Designing a nanobody against a Holdemanella Rpn family nuclease

The target is an Rpn family recombination-promoting nuclease/putative transposase from Holdemanella, possibly a single domain of it: MRSANLLNDFAFKYVFGEDCKEANDALKSLLTVFLERKVNHVIVKNSEMVKDYSKMKNSRLNLLVEFDDQTTVDLEMQLRQTKDHLPNRFNYYLARLHGSQDMEGKSYSQLKETIVMIFFNLILVDDDEICSTFTMRKWSGIPFVKESEDCMKLITVEMPKVDLKKPLSDMNEQEKMIYYFLNCHKGMDDSKIKVMIESDGMIQMLEKRVETISDDRWKKIIEDFRKLHENDDVSI

The binder is a nanobody that starts as: EVKLVESGGGLVQPGGSLRLSCAASGSIFGFFSVGWYRQTPGKQRDLVADIILSSLAFYGDSVKGRFTISRDNTKNTVYLQMNSLKPEDTAVYYCYGEAFGQGEYWGQGTQVTVSS

Backbone model:
């Protein structure tokens, strides 16, 4: 049994954020699942931070991803309860990222799509939606821009909304990936993980990537993760 | 290594139906994407339909509502059911797959001709 799962920020960035074929395959699968659209090619813009463990430890733990030359995604993990005003923080990230595009000599119709996607290990909204997309709207709920033309999106994935006890046959792609995130450290000791590794090509690919984390790297990740928890009020 | 072999092409009248099959020589279990592209002479290959991961199906705009893609992992076969065929659907249809860690595979193509 591994000592950490994919909720660990360092493990997440290693699996999805390295500039290599295996991590790119994992990342485009993650984005395809949660955007519900085909993602063909990914470029991790902050991959140098992923390769430099020391920098990753001391910096904002996010993945900045450009895909298919059309969209930039800021992938975030929010694992802990916080006193911070989370909606304001992520709105700030979205606005800054979208506003950073170079528009000199360009029409506003040329703005590229910007997404902030956050994986929460907490519940934000009391409903059944695991994955939600937020856009600018009138107070009546009417969108300011047609969805097909909206280039600023906040996407939330509320991982605790997955019913971990239901049969695999009732889980969709999003639920399977979330289950794997939460339980991959159990490996073959978890019956659902065992079945998924043997029968689901996406999960098998993810497991092969996770297996490349060396024992020494796991020990370092675990120690750094424990130190982060000792300094925070959030229990995992 | 996987080989993809198409079958089921042919001549059909407008409004007719045709079912293409793509047999893989190995498991398509570990594919990110399996599907179909088509090409008319002098043009680039266009996406017709594919299945991403286990069940996420995507279609080109010109075929939505008329074509249905499916896969049978036990037979390592991908199907394209083509209904309400139009002359503009005339093309060589290629089976396509992208395997995790291995890259792209293409079939040899099968001709579909829609003509009265």

Numbering runs sequentially along each chain, without an antibody scheme. The target's site includes a helical stretch from Lys21 to Val33, a loop from Glu36 to Val39, and further helical surface at Glu173 and around Met202 and Met205. All structures and effects on binding here come from computation, not experiment. Each variant is compared with the parent sequence, the best design up to that point.

What comes of tyrosine in place of both Phe29 in CDR1 and Asp50 in CDR2? The pair is predicted to diminish binding sharply. In the parent, Phe29 lies along the target's Glu198 to Gly201 and Gln204, while Asp50 forms a salt bridge with the target's Lys38. Tyrosine cannot supply that charge, but the variant has no reliable placement, and either edit could be responsible. The parent sequence stays.

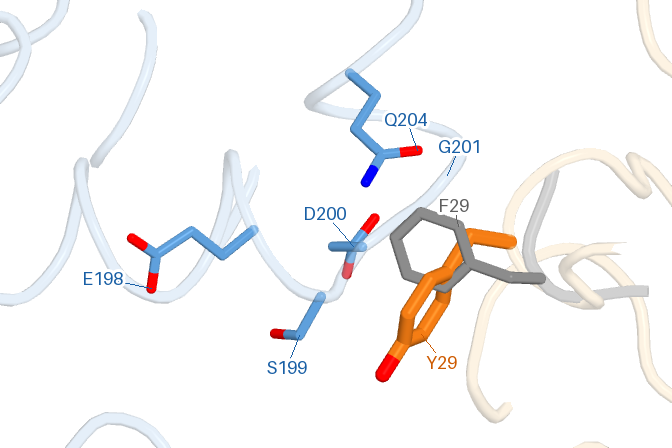
Tyrosine in place of Phe29 near the target's Glu198 to Gly201 and Gln204, with the old side chain gray, the new one orange and target residues blue. Only one of the repeated predictions is pictured each time, with dashes for its possible hydrogen bonds; the text counts only contacts that most of the models share.

What about tyrosine in place of Phe100 and phenylalanine in place of Gly101, both in CDR3? Together they are predicted to boost binding. Tyr100 stays against the target's Met202 and Met205, though it leaves Asp25. Phe101 keeps glycine's backbone hydrogen bond to Asp25 and adds a ring that rests against the target's Glu22, Asp25, Met205 and Lys208. Covering this extra surface plausibly helps, although neither edit is tested alone. Both enter the parent sequence.

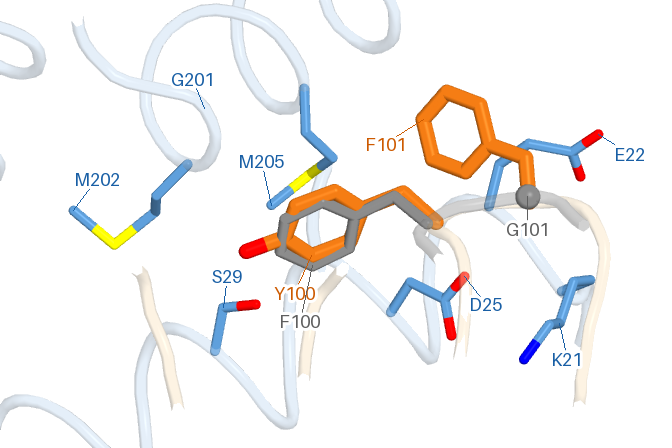
Tyrosine in place of Phe100 and phenylalanine in place of Gly101, near the target's Glu22, Asp25, Met202 and Met205.

How does the binder fare with isoleucine in place of Leu53 in CDR2 and lysine in place of Ala99 in CDR3? Predicted binding is essentially unchanged. Like leucine, Ile53 meets the target's Ser29, Thr32, Val33 and Met202, and it also reaches Glu173. Ala99 only grazes the target's Asp25, and Lys99 finds no lasting partner. The binder's Ser55 gains a hydrogen bond to Glu173 and its Phe58 touches the target's Glu36, without evident benefit. Neither edit is kept.

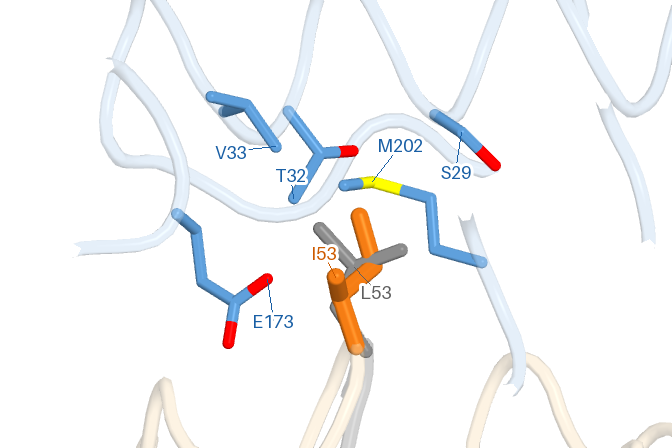
Isoleucine in place of Leu53, among the target's Ser29, Thr32, Val33, Glu173 and Met202.

What follows from serine in place of both Phe29 and Phe32 in CDR1, with glutamine in place of Glu98 in CDR3? A steep fall in binding is predicted. The serines remove the rings that lie against the target's Glu198 to Gly201 stretch and Lys28. Glutamine relieves a like-charge approach to the target's Asp25 but gives up salt bridges to Lys21 and Lys28. No dependable complex emerges to separate these effects, and the parent sequence stands.

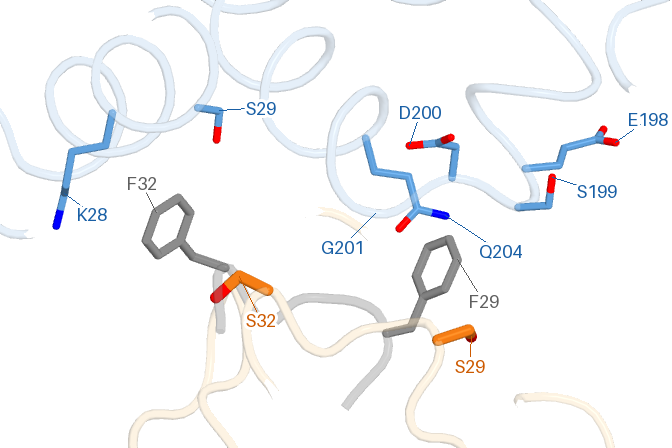
Serine in place of Phe29 and Phe32, near the target's Lys28, Glu198 to Gly201 and Gln204.

What does proline in place of Ile52 do in CDR2? It is predicted to diminish binding greatly. Ile52 leans on the target's Lys38, whereas the proline variant cannot be positioned with confidence. Proline restricts the backbone and lacks an amide hydrogen, so it may distort the loop. Isoleucine remains.

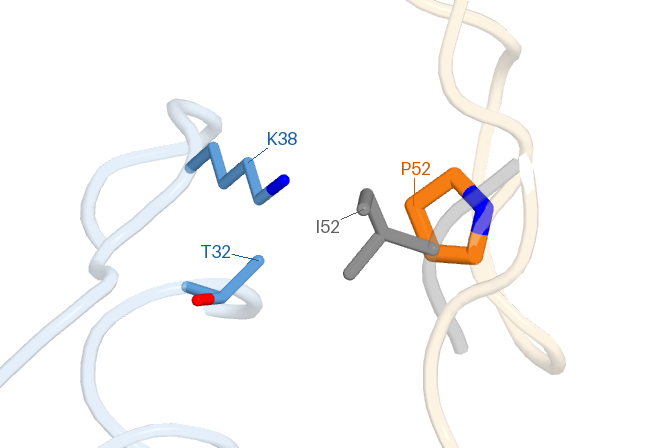
Proline in place of Ile52, laid onto the parent's pose beside the target's Thr32 and Lys38.

And aspartate in place of Ile52? The prediction is again much weaker binding, with no trustworthy arrangement of the complex. A carboxylate might seem a good partner for the target's Lys38, but the binder's Asp50 already provides one. Isoleucine probably suits the lysine's hydrocarbon stem better than another negative charge does. The edit is dropped.

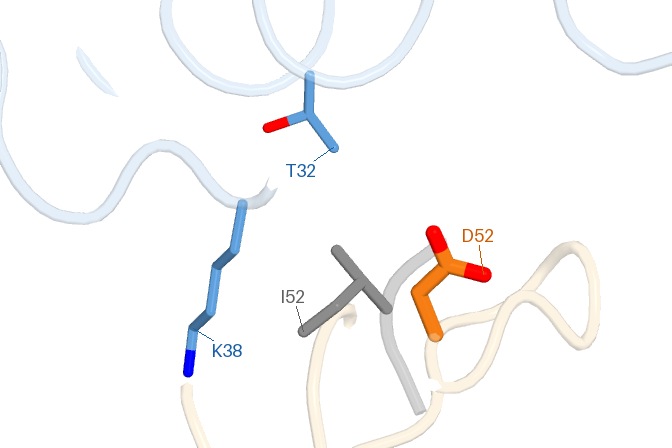
Aspartate in place of Ile52, laid onto the parent's pose beside the target's Thr32 and Lys38.

How does CDR3 take arginine in place of Phe101 and glutamine in place of Gly103? These edits are predicted to diminish binding severely. Arginine trades the ring against the target's Met205 for a flexible, charged chain, near acidic Glu22 and Asp25 but also near Lys208. Glutamine adds bulk where glycine just brushes the target's Lys21. The variant's position is too uncertain to show which matters, and the parent sequence carries on.

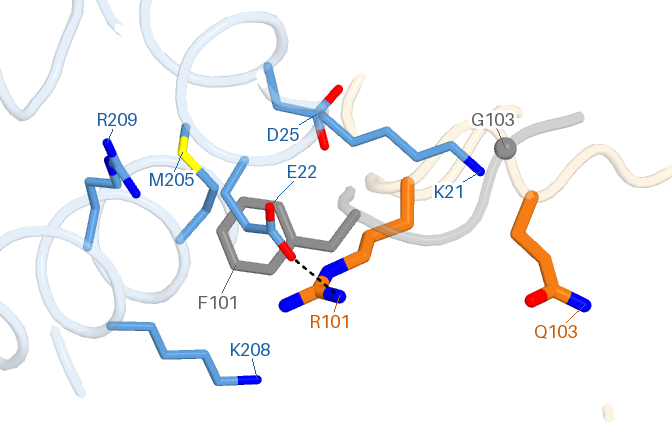
Arginine in place of Phe101 and glutamine in place of Gly103, near the target's Lys21, Glu22, Asp25, Met205 and Lys208.

What happens with lysine in place of Phe29, glutamine in place of Phe32 and asparagine in place of Phe101? Modelled binding drops a long way, and no convincing complex forms. The parent's rings cover the target around Ser199, Lys28 and Met205, respectively. Making them all polar probably sacrifices too much nonpolar contact, though the individual costs are unknown. None of these edits is retained.

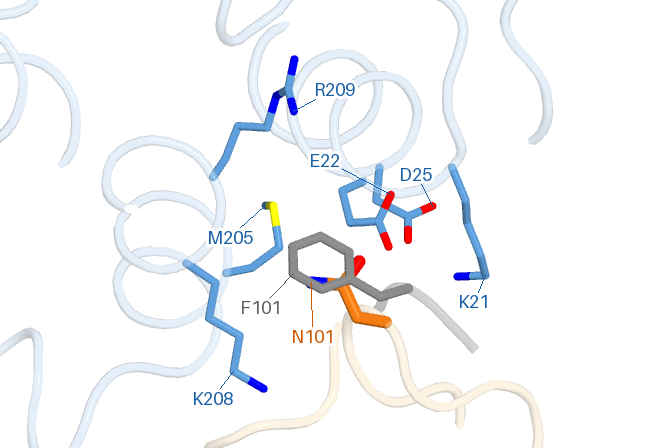
Asparagine in place of Phe101, near the target's Glu22, Asp25, Met205 and Lys208.

What if CDR3 has isoleucine in place of Tyr100 and arginine in place of Phe101? This combination is predicted to diminish binding heavily, with the binder's placement unresolved. It removes the neighbouring rings that cover the target's Met202 and Met205, whose side chains generally pair well with aromatics. Arg101 has now appeared in two poorly ranked variants, but never alone. The parent sequence is unchanged.

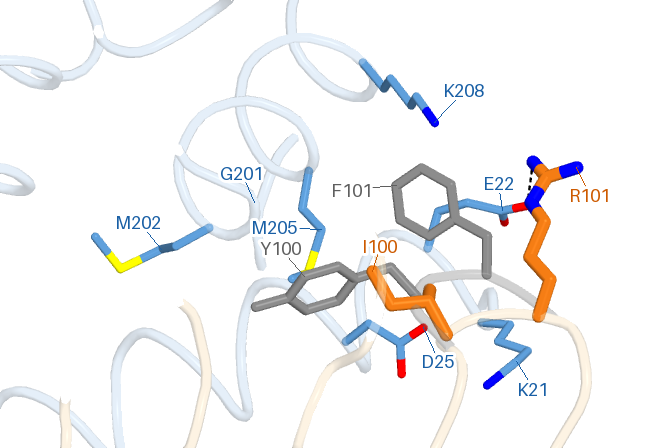
Isoleucine in place of Tyr100 and arginine in place of Phe101, near the target's Asp25, Met202, Met205 and Lys208.

Where do isoleucine in place of Phe32 and arginine in place of Ser55 in CDR2 lead? They bring a large predicted loss of binding. Phe32 offers a flat face to the target's Lys28, which branched isoleucine may not match. Ser55 sits at the fringe of the target's Glu173, and although arginine could in principle pair with it, no reliable model supports that. Both edits are set aside.

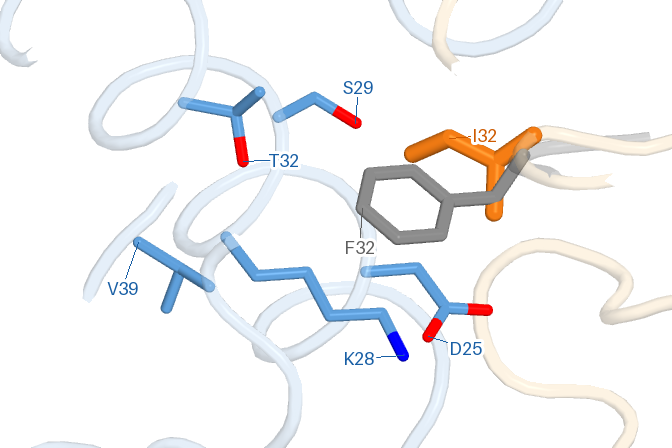
Isoleucine in place of Phe32, laid onto the parent's pose near the target's Asp25, Lys28 and Thr32.

What results from leucine in place of Phe29, isoleucine in place of Val34 in CDR1 and valine in place of Ala99? The set is predicted to boost binding. Leu29 retains just the target's Ser199 from phenylalanine's broader footprint. Position 34 makes no persistent target contact before or after, and Val99 skims the target's Asp25 as alanine does. The binder's Ser55 gains a hydrogen bond to Glu173, but that also appeared earlier without benefit, so the contacts do not explain the gain. All three edits join the parent sequence.

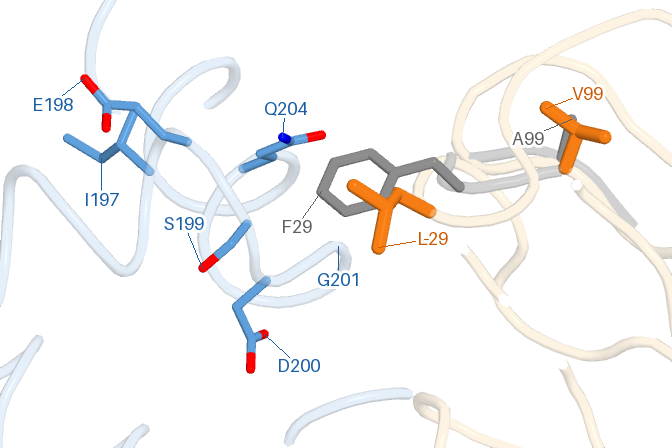
Leucine in place of Phe29 and valine in place of Ala99, with the target's Ile197 to Gly201 and Gln204.

How does glutamate in place of Ile52 compare? It is predicted to diminish binding drastically, and the binder finds no well-defined position. Glutamate reaches farther than aspartate, but it too replaces nonpolar contact with the target's Lys38 by a charge, which suggests that length is not the main problem. The parent sequence keeps isoleucine.

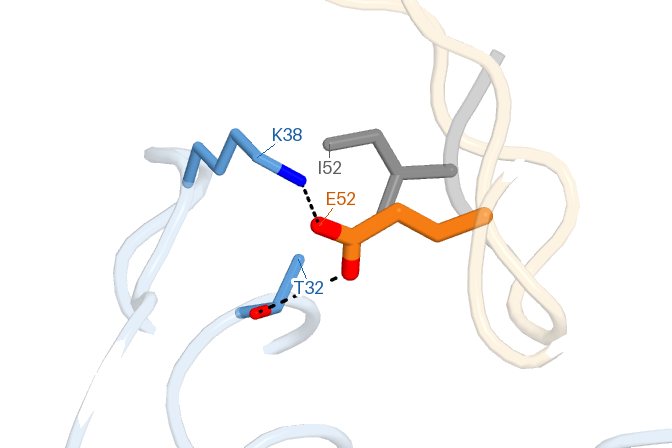
Glutamate in place of Ile52, beside the target's Thr32 and Lys38.

What is the effect of valine in place of Ile52? A boost in binding is predicted. Valine preserves the contact with the target's Lys38, and the binder's Phe58 now meets that lysine too. Unlike proline and the acids, valine keeps isoleucine's branched, nonpolar character, and its smaller size may let Lys38 settle against the ring. Val52 is carried forward.

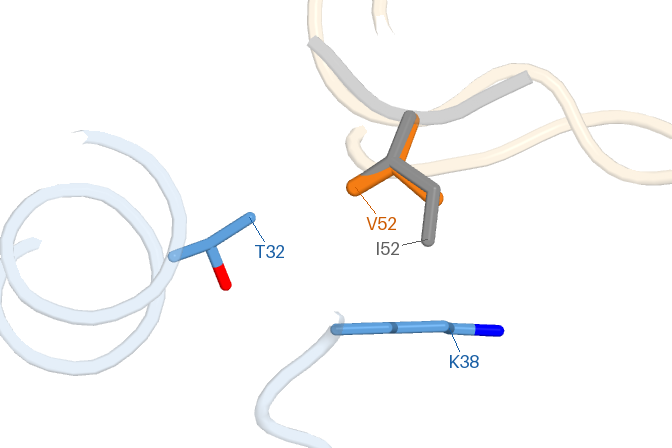
Valine in place of Ile52, beside the target's Thr32 and Lys38.

What about tyrosine in place of Leu56 in CDR2 and leucine in place of Phe101? The two are predicted to diminish binding. Leu56 hardly reaches the target's Thr32, while Tyr56 meets Val33 and Glu173. Leu101 keeps the backbone bond to the target's Asp25 and touches Lys21 and Glu22, but loses Met205 and Lys208. The binder's Ser55 and Tyr100 gain contacts, yet its Ser54 loses a hydrogen bond to Glu173, Glu98 its bridge to Lys21, and Leu29 a contact with Gln204. The losses seem to outweigh the gains, and the parent sequence holds.

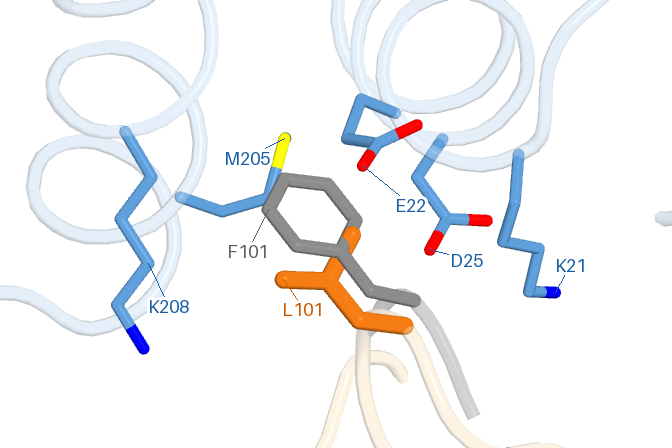
Leucine in place of Phe101, near the target's Lys21, Glu22, Asp25, Met205 and Lys208.

What comes of isoleucine in place of Leu29, aspartate in place of Ser33 in CDR1 and asparagine in place of Tyr100? Predicted binding falls sharply. Ile29 keeps the target's Ser199 and trades Gln204 for Asp200. Asp33 turns serine's hydrogen bond with the target's Lys38 into a salt bridge, while Asn100 retains Met205 but loses Met202. The binder's Leu53 also parts from the target's Ser29 and Thr32, and Glu98 from Lys21. The new charge pair apparently cannot offset this looser fit, and the edits are discarded.

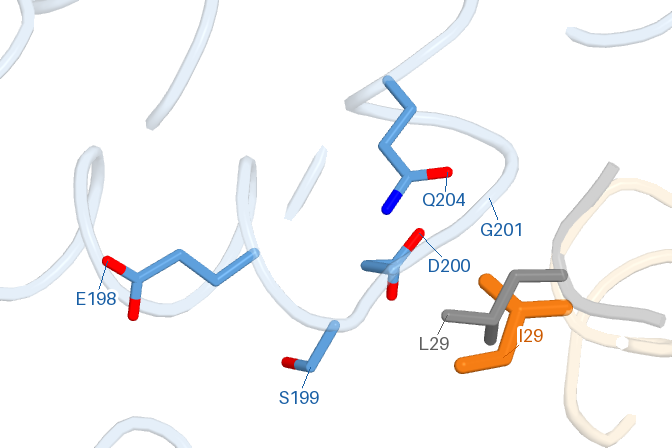
Isoleucine in place of Leu29, near the target's Glu198 to Gly201 and Gln204.

The best design overall carries Leu29, Ile34, Val52, Val99, Tyr100 and Phe101. It has a confidently modelled interface and is predicted to bind far better than the start: EVKLVESGGGLVQPGGSLRLSCAASGSILGFFSIGWYRQTPGKQRDLVADIVLSSLAFYGDSVKGRFTISRDNTKNTVYLQMNSLKPEDTAVYYCYGEVYFQGEYWGQGTQVTVSS

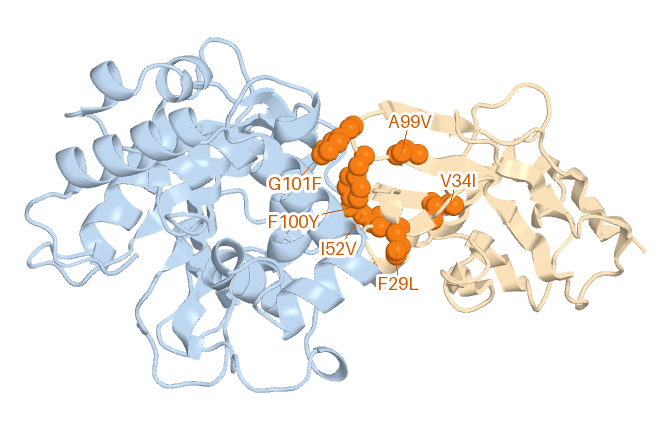
The whole final complex, with the target pale blue, the binder pale orange and side chains that differ from the start as orange spheres.

What does this target want from a binder? The predictions favor aromatic rings at binder positions 100 and 101, covering the target's Met202 and Met205, with a backbone hydrogen bond to Asp25. Around the target's Lys38 they favor small, branched, nonpolar Val52, alongside Asp50's salt bridge, Ser33's hydrogen bond and the rings of Phe32 and Phe58. The binder's Phe32 also covers Lys28, Glu98 pairs with Lys21 and Lys28, and Ser54 bonds to Glu173. Nonpolar residues appear to suit binder positions 29 and 53, with leucine serving at both.

The clearest things to avoid are proline and acidic side chains at position 52. The predictions also disfavor variants that lose the rings at 32, 100 or 101, though that evidence comes entirely from combined edits.